# Redesigning an antibody Fv against a bacterial MerR regulator

The target, a bacterial MerR family transcriptional regulator: MEHRQDEPVYVISIAAKLCDMHPQTLRLYERLGLVKPRRMDNRNRLYSDEDINRLRQIQRLTRDLGVNLAGVEVILNLLEQMEQMRAEMQAELDRLRAELAKRS

The starting antibody Fv: VH: QVQLQQSGPEDVKPGASVKISCKASGYSIDDDDDEWNWVKQSPGKGLEWLAHIESGGDTEYNPSLKSRATLTVDKSSSTVYLELRSLTSEDSSVYYCARARTIDGLAAMDYWGQGTTVTVSS VL: DIVMTQTPSSLPVSLGDQASISCRSSQSVLVDDDYIFLEWYLQKPGQSPKLLIYKASNRASGVPDRFSGSGSGTDFTLKISRVEAEDLGIYYCFQNYNSPYTFGAGTKLELK

Folding the sequences together gives this model.
């Protein structure tokens, strides 16, 4: 796994095996918007390592914690919003540090 | 209105190949969420799922086809094809194409073609 | 392979009767306690199959409310509250959970 986390590398059969899921479960999750594999040149969908991590997170929430898919959707959306907030705060911190360095 | 129009009947000899077409009208098959299924019905018998192809090209085949089938999609003509090779009398059946579209996260076969009769006679 | 067992194979009725058709899968077709990959199709004489029910209980567009589906896991039932002449034909259950996807053998709904 010496490639970018967002690089699409796995066909659905391999992705399903890596996540211990049936391919139809992966198709369901895509239809529900829980995972968004890349489609290339009218070819099979390909999953990235980032996608595999997301599928494993869905699996943990469903199989291990008993969260239904409506709850999974909410949790994943909230986690995305939290990361967006974190990134915006980090960008503002970087801007302020640059300003302080110019004044010193 | 969505309609699926299949190619006409085929009368062929054992060992031959057939290529059945299924043309969609009333919409474009550029939608990557649609699945195109082929279902076989032998005379006086039930239904057997054979294969599906997605608009993006992903395929899945019933092992009962023994690698004798190939599905293709031509987006420019909105047509899906089933090629079936090395035909035997067991392949004499009606072949349906059916579109499965995403409904509430599921893909169910909501539109069916009229069927294509294939007769394999010695 | 998931085997879909339908009972009865033939169901003679009079118009206006209630009808009940059973389908049992050899494995669960339920994902995450929420999504049921079980569908019902009707094939009227001389016609292509037509989708009646998806997700075990959801009626497809244009399907009358006298059709109802129920069940989860491995045991499923299709009920017709008052049979009409247009309901006659062969009913198939179908699992779309694990390949190869499979139909039941069919239940013929016919007049006595």
């Amino acid at each position: 796994m010496e490639h970018r986390q967002d690089e699409p590398v796995y066909v659905i059969s391999i992705a399903a095996k890596l996540c211990d899921m049936h391919p139809q479960t992966l198709r369901l999750y895509e239809r529900l918007g829980l995972v968004k594999p890349r489609r290339m040149d009218n070819r099979n969908r390909l999953y990235s390592d980032e996608d595999i991590n997301r599928l494993r997170q869905i699996q943990r929430l469903t199989r291990d914690l008993g969260v239904n898919l409506a709850g999974v959707e909410v949790i994943l959306n909230l986690l995305e919003q939290m990361e967006q907030m974190r990134a915006e705060m980090q960008a503002e911190l970087d801007r302020l540090r640059a300003e302080l360095a110019k004044r010193s | 209105q969505v309609q699926l129009q299949q190619s006409g009947p085929e009368d062929v000899k054992p060992g031959a190949s057939v290529k059945i077409s299924c043309k969609a009208s009333g919409y474009s098959i550029d939608d990557d969420d649609d699945e195109w299924n082929w279902v076989k019905q032998s005379p006086g018998k039930g239904l057997e799922w054979l294969a599906h192809i997605e608009s993006g090209g992903d395929t899945e085949y019933n092992p009962s086809l023994k690698s004798r089938a190939t599905l293709t999609v031509d987006k420019s003509s909105s047509t899906v094809y089933l090629e079936l090779r090395s035909l035997t009398s067991e392949d004499s059946s009606v072949y349906y194409c059916a579109r499965a579209r995403t409904i509430d996260g599921l893909a169910a076969m909501d539109y069916w073609g009229q069927g294509t009769t294939v007769t394999v006679s010695s | 392979d998931i085997v879909m067992t339908q009972t009865p194979s033939s169901l003679p009725v009079s118009l206006g009767d209630q009808a009940s058709i059973s389908c049992r899968s050899s494995q669960s077709v339920l994902v995450d306690d929420d999504y049921i990959f079980l569908e019902w199709y009707l094939q009227k004489p001389g016609q292509s199959p037509k989708l009646l029910i998806y997700k075990a209980s959801n009626r497809a567009s244009g399907v009358p409310d006298r059709f109802s589906g129920s069940g989860s896991g491995t045991d499923f039932t299709l009920k017709i509250s008052r049979v009409e002449a247009e309901d006659l034909g062969i009913y198939y259950c179908f699992q779309n959970y694990n390949s190869p996807y499979t139909f039941g053998a069919g239940t013929k709904l016919e007049l006595k």

The light chain meets a helical patch around target Q24, L28, L32 and L69, plus nearby H22. The heavy chain brings acidic side chains to target R27, R31, R39 and R45. Numbering is sequential along each chain, and residues without a heavy-chain or light-chain label are the target's. All structures and binding outcomes here are computed, not measured.

## Trial 1

Light-chain Y35 (CDR-L1) rests against L28, L32 and L69, while light-chain Y97 (CDR-L3) hydrogen-bonds to H22. Is predicted binding diminished by Y35W + Y97L?

No, it is enhanced, and this variant becomes the current lead. Tryptophan covers the same leucines, and the new leucine touches H22 without a hydrogen bond. Better nonpolar contact may help, through either mutation.

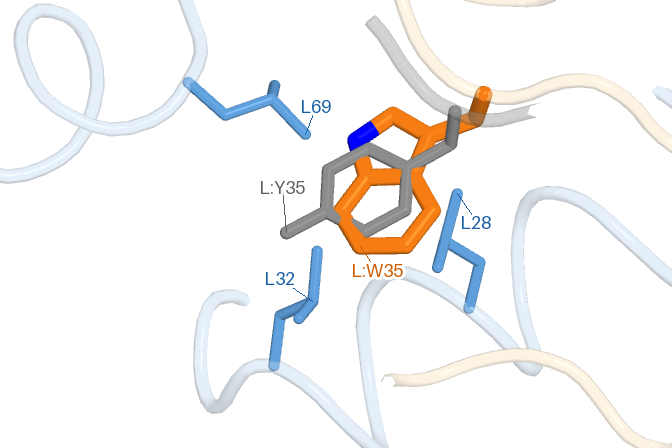
Light-chain Y35W beside L28, L32 and L69, with the old side chain gray, the new orange and target residues blue. Only one of the repeated predictions is pictured each time, with dashes for its possible hydrogen bonds; the discussion ignores those that don't recur across predictions.

## Trial 2

Heavy-chain A107 (CDR-H3) grazes R31. Light-chain V31 brushes T25 and Y29, light-chain N98 hydrogen-bonds to H22, and light-chain Y101 lies against Q24. Can heavy-chain A107D + light-chain V31R + N98G + Y101Q be regarded as beneficial?

No, it is predicted to be very detrimental. No reliable pose emerges, so the cause is uncertain, though glycine cannot supply the side-chain bond to H22.

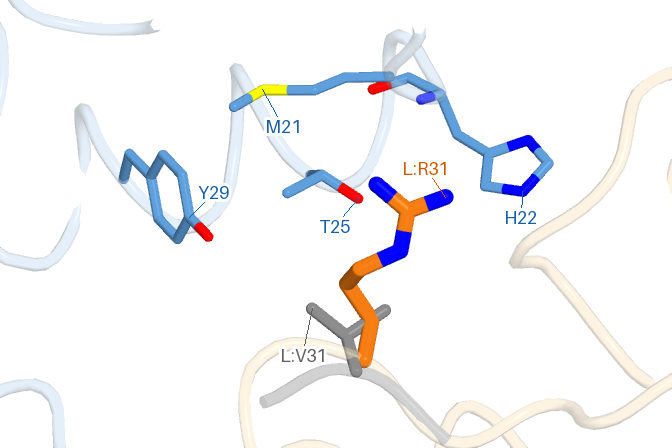
Light-chain V31R near M21, H22, T25 and Y29, overlaid on the earlier pose.

## Trial 3

Heavy-chain E35 (CDR-H1) only skims Q24 and R27, while light-chain N98 bonds to H22. Does heavy-chain E35Q + light-chain N98D disrupt the modelled association?

No, it promotes it, and both mutations join the current lead. The glutamine remains peripheral, the aspartate keeps the H22 bond, and heavy-chain E54 settles against R27. A carboxylate may suit histidine better, although neither mutation is tested alone.

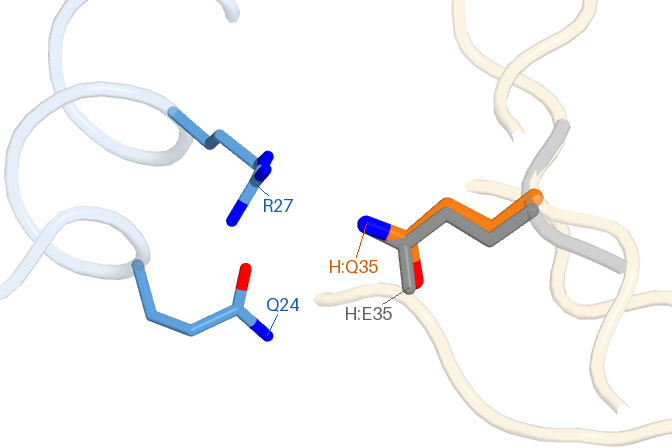
Heavy-chain E35Q near Q24 and R27.

## Trial 4

Heavy-chain D58 (CDR-H2) bonds to N44 and pairs with R45. Light-chain V31 grazes T25, while light-chain D32 and D98 hydrogen-bond to Y29 and H22 respectively. Could you please tell me whether heavy-chain D58L + light-chain V31A + D32L + D98N loses or gains affinity?

It loses much predicted affinity and yields no dependable pose. Leucine cannot reproduce an aspartate's polar bonds, a plausible cause.

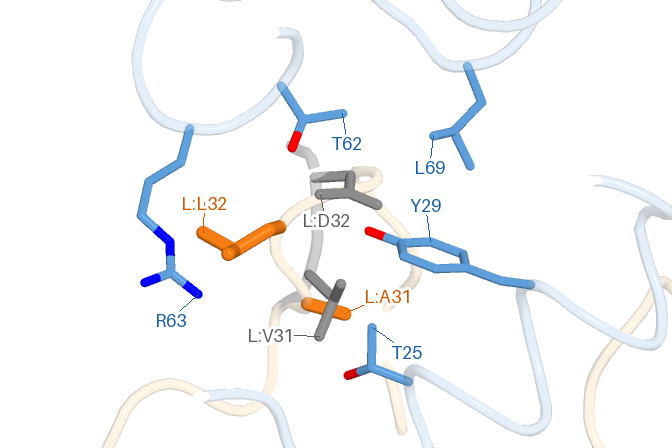
Light-chain D32L + V31A near T25, Y29, T62 and L69, overlaid on the earlier pose.

## Trial 5

Heavy-chain G56 and G57 skirt the loop around N44, heavy-chain E60 pairs with R27, and heavy-chain T102 touches R31. What is the predicted consequence of G56Y + G57R + E60R + T102E?

Decline. It is steep, and the placement is uncertain. The added arginines probably repel this arginine-rich surface, and replacing the glycines may crowd CDR-H2.

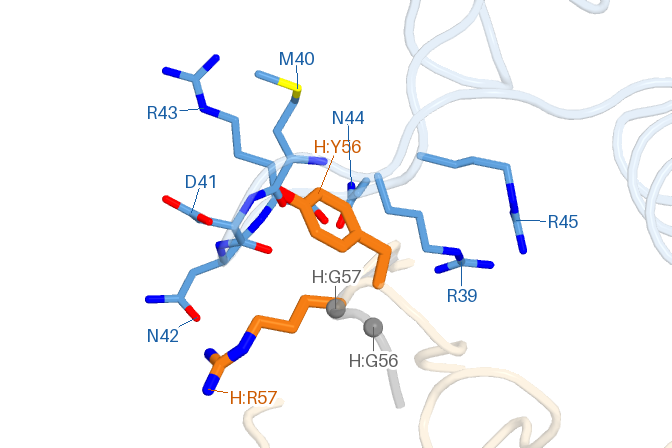
Heavy-chain G56Y + G57R beside R39 through R45, overlaid on the earlier pose.

## Trial 6

Light-chain W35 spans L28, L32 and L69, and light-chain D98 bonds to H22. Is W35V + D98T expected to increase affinity?

No, a large decrease is expected. Valine reaches only L28, and threonine hardly meets H22. Both side chains seem poorly shaped to reach these partners.

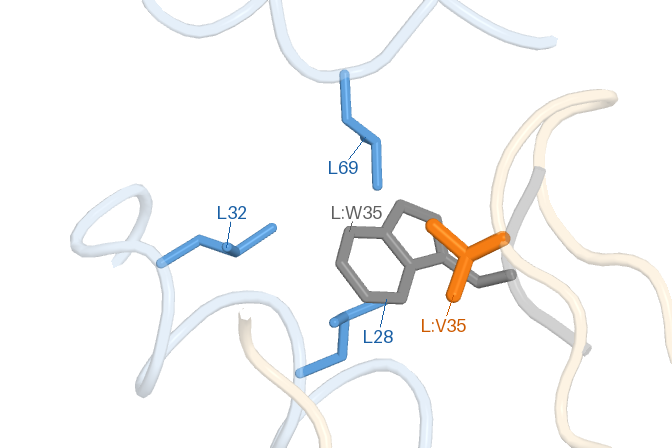
Light-chain W35V with L28, L32 and L69.

## Trial 7

In CDR-H3, heavy-chain G105 bonds to R31 through its backbone, and heavy-chain A107 grazes it. Does G105L + A107V diminish predicted binding?

No, it is about unchanged, and the current lead stays. Leucine keeps the backbone bond and adds contact with R31 and L32, while valine remains marginal. Light-chain W35 loses L69 and light-chain F37 loses L28, perhaps cancelling the gain.

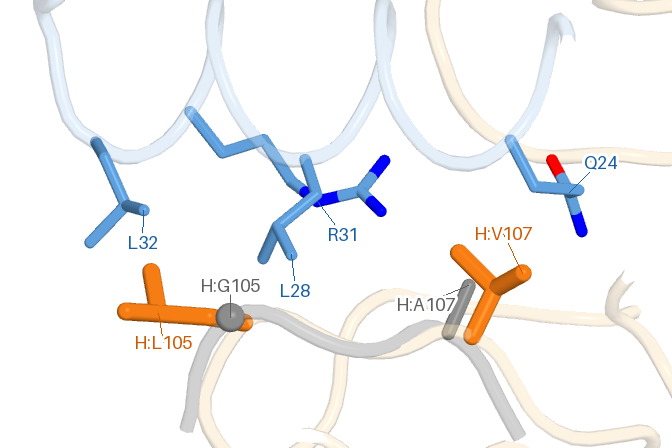
Heavy-chain G105L + A107V near Q24, L28, R31 and L32.

## Trial 8

Heavy-chain G57 sits at the edge of N44, and heavy-chain E60 forms a salt bridge with R27. Is G57F + E60A beneficial for engaging the target?

No, it is strongly detrimental in the model. Phenylalanine leans on N44, but alanine has no lasting contact, and light-chain N96 loses a hydrogen bond to Q24. The missing charge or the added bulk could be responsible.

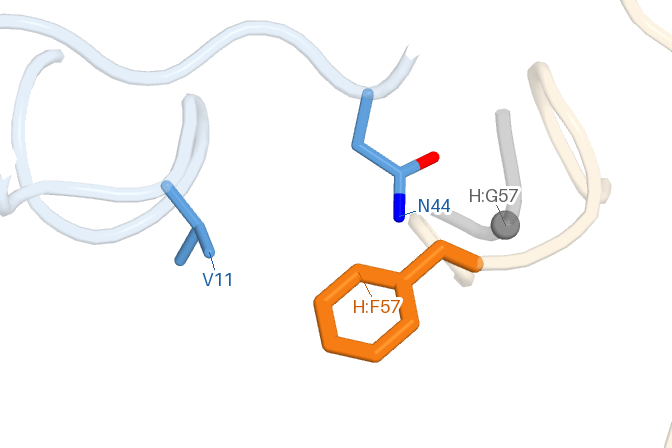
Heavy-chain G57F near V11 and N44, with the old binder overlaid on the new pose.

## Trial 9

Heavy-chain D33 (CDR-H1) brushes R31, while light-chain N96 (CDR-L3) bonds to Q24 through backbone and side chain. Does heavy-chain D33E + light-chain N96R disrupt association?

Yes, predicted association weakens. Glutamate now rests on R31, but the arginine scarcely meets Q24. A new bond from light-chain Y101 to Q24 apparently fails to replace the asparagine's grip.

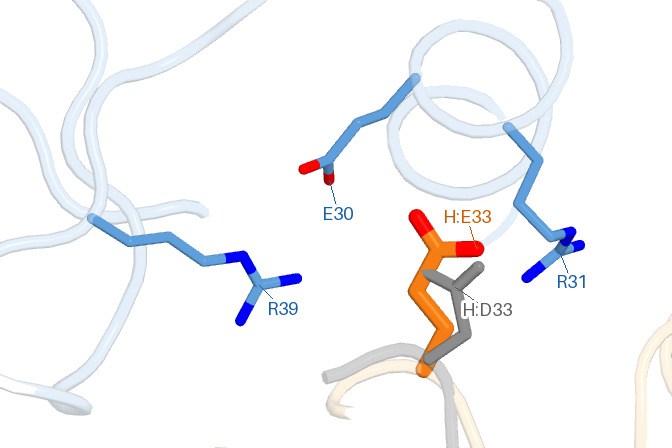
Heavy-chain D33E near E30, R31 and R39.

## Trial 10

Light-chain N96 holds Q24, and light-chain L97 lies against H22. Would you tell me whether N96G + L97F loses or gains affinity?

It loses predicted affinity. Phenylalanine still touches H22, but glycine keeps only the backbone bond to Q24. Together with trial 9, this suggests the asparagine side chain matters.

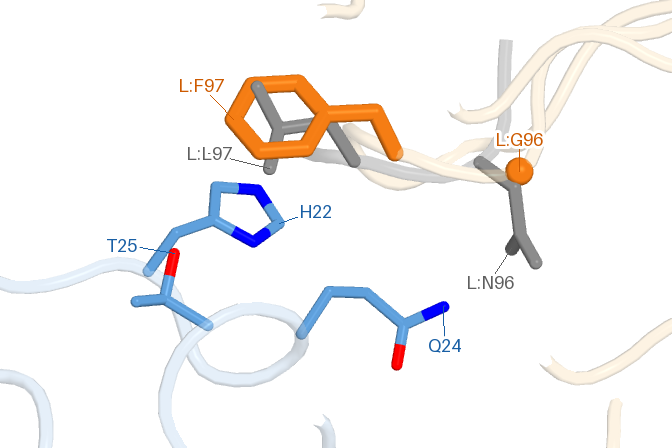
Light-chain N96G + L97F beside H22, Q24 and T25.

## Trial 11

Heavy-chain G56 and D58 face the N44 loop, heavy-chain T102 touches R31, and light-chain D32 bonds to Y29. What verdict describes the modelled effect of heavy-chain G56S + D58T + T102I + light-chain D32S?

Decline. The drop is large. Threonine still bonds to N44 but forfeits the R45 salt bridge, while light-chain S32 trades Y29 and T62 for L69. The other contacts change little, so the lost aspartates are plausible culprits.

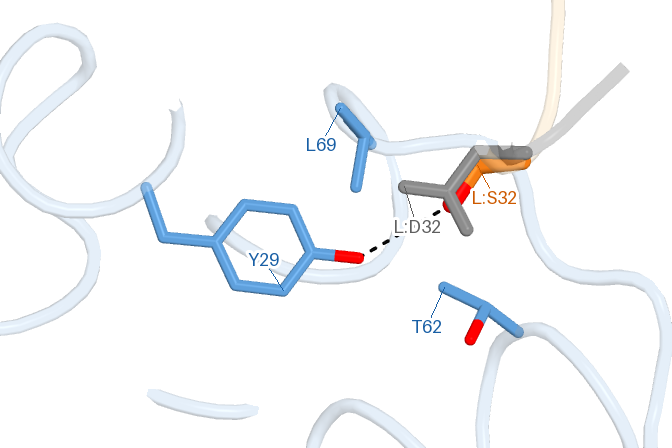
Light-chain D32S near Y29, T62 and L69.

## Trial 12

Heavy-chain L106 (CDR-H3) skims L28 and R31, and light-chain L97 contacts H22. Should heavy-chain L106Y + light-chain L97I increase affinity?

No, a decrease is expected. Isoleucine retains H22, tyrosine finds no stable partner, and heavy-chain E54 no longer lies against R27. These small changes do not clearly explain the loss.

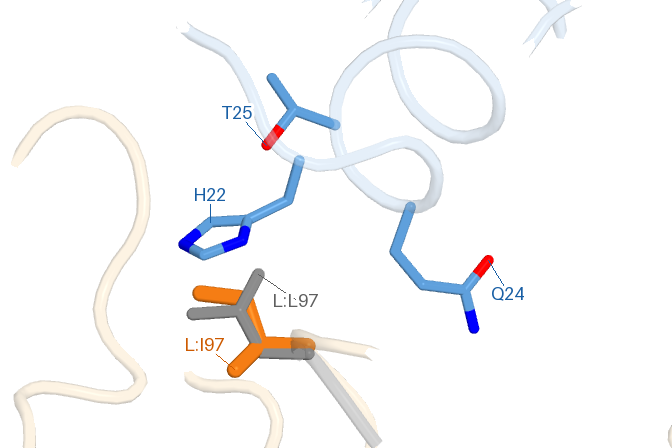
Light-chain L97I beside H22, Q24 and T25.

## Trial 13

Heavy-chain G105 makes a backbone bond to R31, which heavy-chain A107 only brushes. Is binding diminished with G105D + A107D?

Yes, greatly, in the prediction. Heavy-chain D107 gains a salt bridge with R31, but heavy-chain D105 loses the backbone bond, and light-chain contacts with Q24 and L69 fall away. Neighbouring negative charges may distort the loop.

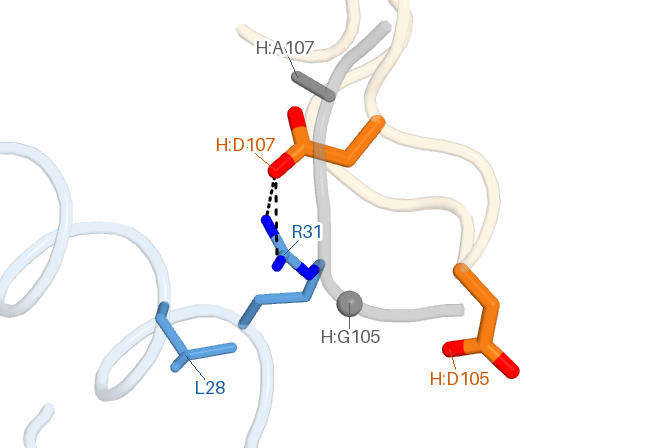
Heavy-chain G105D + A107D near L28 and R31.

## Trial 14

Heavy-chain T102 touches R31, while light-chain D32 bonds to Y29 and contacts T62. Can heavy-chain T102R + light-chain D32T be considered beneficial?

No, it is predicted to be inconsequential, and the current lead stays. Arginine lies against R27 and R31, where added contact may offset repulsion. Threonine swaps Y29 for L69, so the Y29 bond appears dispensable here.

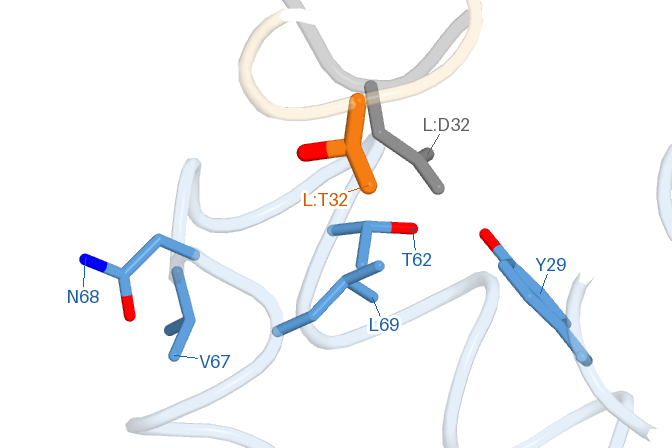
Light-chain D32T near Y29, T62 and L69.

## Trial 15

Heavy-chain G105 bonds to R31, and light-chain L97 rests on H22. Does heavy-chain G105D + light-chain L97Q disrupt association?

Yes, the modelled association is badly disrupted. Aspartate again makes no steady contact, glutamine only grazes H22, and other contacts with Y29, R31 and L32 vanish. A charge at heavy-chain 105 may be ill suited to the neighbouring leucine patch.

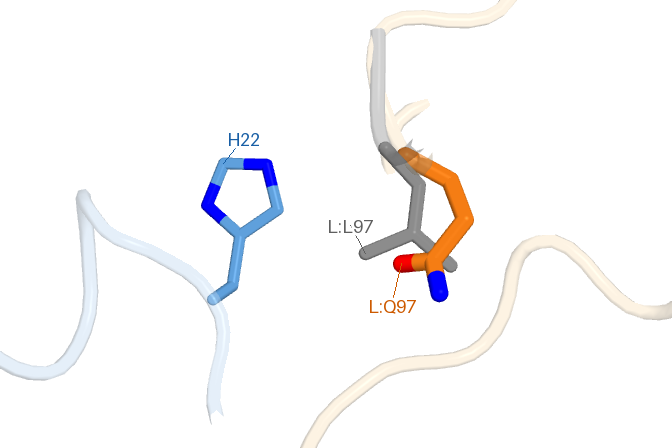
Light-chain L97Q beside H22, with the old binder overlaid on the new pose.

## Trial 16

Heavy-chain D32 (CDR-H1) pairs with R39, heavy-chain T102 and G105 meet R31, and light-chain W35 covers the leucine patch. Could you tell me whether heavy-chain D32L + T102E + G105L + light-chain W35Y loses or gains affinity?

It gains predicted affinity and becomes the current lead. Heavy-chain L32 touches N42 and bonds to N44 through its backbone. Glutamate forms a salt bridge with R31, heavy-chain L105 contacts R31 and target L32, and tyrosine still covers the patch. Enclosing R31 may outweigh the loss of heavy-chain E60's bridge to R27, but no mutation can be credited alone.

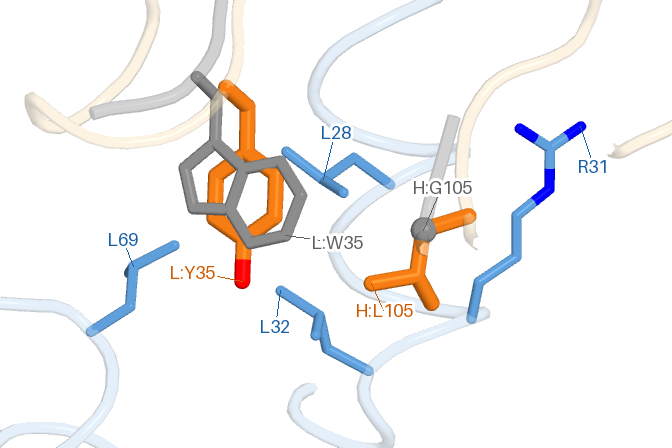
Light-chain W35Y + heavy-chain G105L with L28, R31, L32 and L69.

## Which design comes out best?

Trial 16 gives the best design, predicted to bind far better than the start, with moderate confidence in its interface. It carries heavy-chain D32L + E35Q + T102E + G105L and light-chain Y97L + N98D.

Its sequence: VH: QVQLQQSGPEDVKPGASVKISCKASGYSIDDLDDQWNWVKQSPGKGLEWLAHIESGGDTEYNPSLKSRATLTVDKSSSTVYLELRSLTSEDSSVYYCARAREIDLLAAMDYWGQGTTVTVSS VL: DIVMTQTPSSLPVSLGDQASISCRSSQSVLVDDDYIFLEWYLQKPGQSPKLLIYKASNRASGVPDRFSGSGSGTDFTLKISRVEAEDLGIYYCFQNLDSPYTFGAGTKLELK

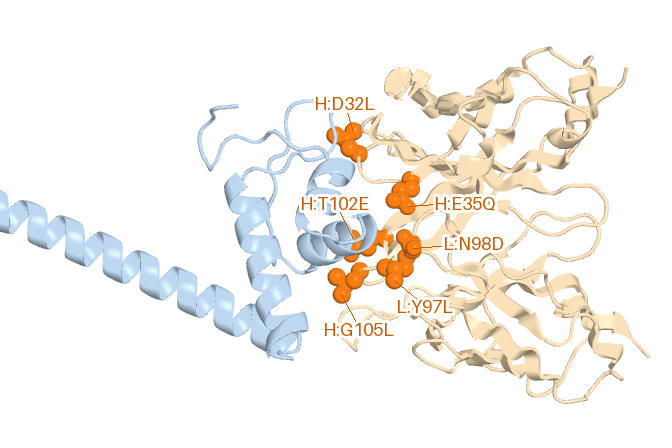
The final complex, with the target pale blue, the binder pale orange and side chains differing from the start as orange spheres.

## What does this target want from a binder?

The predictions favor an aromatic at light-chain 35, either tyrosine or tryptophan, over L28, L32 and L69. In CDR-L3, they favor light-chain N96 bonding to Q24, with light-chain L97 and D98 holding H22.

On the heavy chain, the best model uses D33 and E54 as acidic partners for the target's R27, R39 and R45, and keeps heavy-chain G56, G57 and D58 close against N44. Heavy-chain E102 meets the charge of R31, while heavy-chain L105 adds nonpolar contact and a backbone bond.

Since mutations come in groups, the warnings are tentative. The predictions disfavor aspartate at heavy-chain 105, bulk at heavy-chain 57, removing the acids from CDR-H2, a small residue at light-chain 35, and giving up side-chain bonds to H22 or Q24.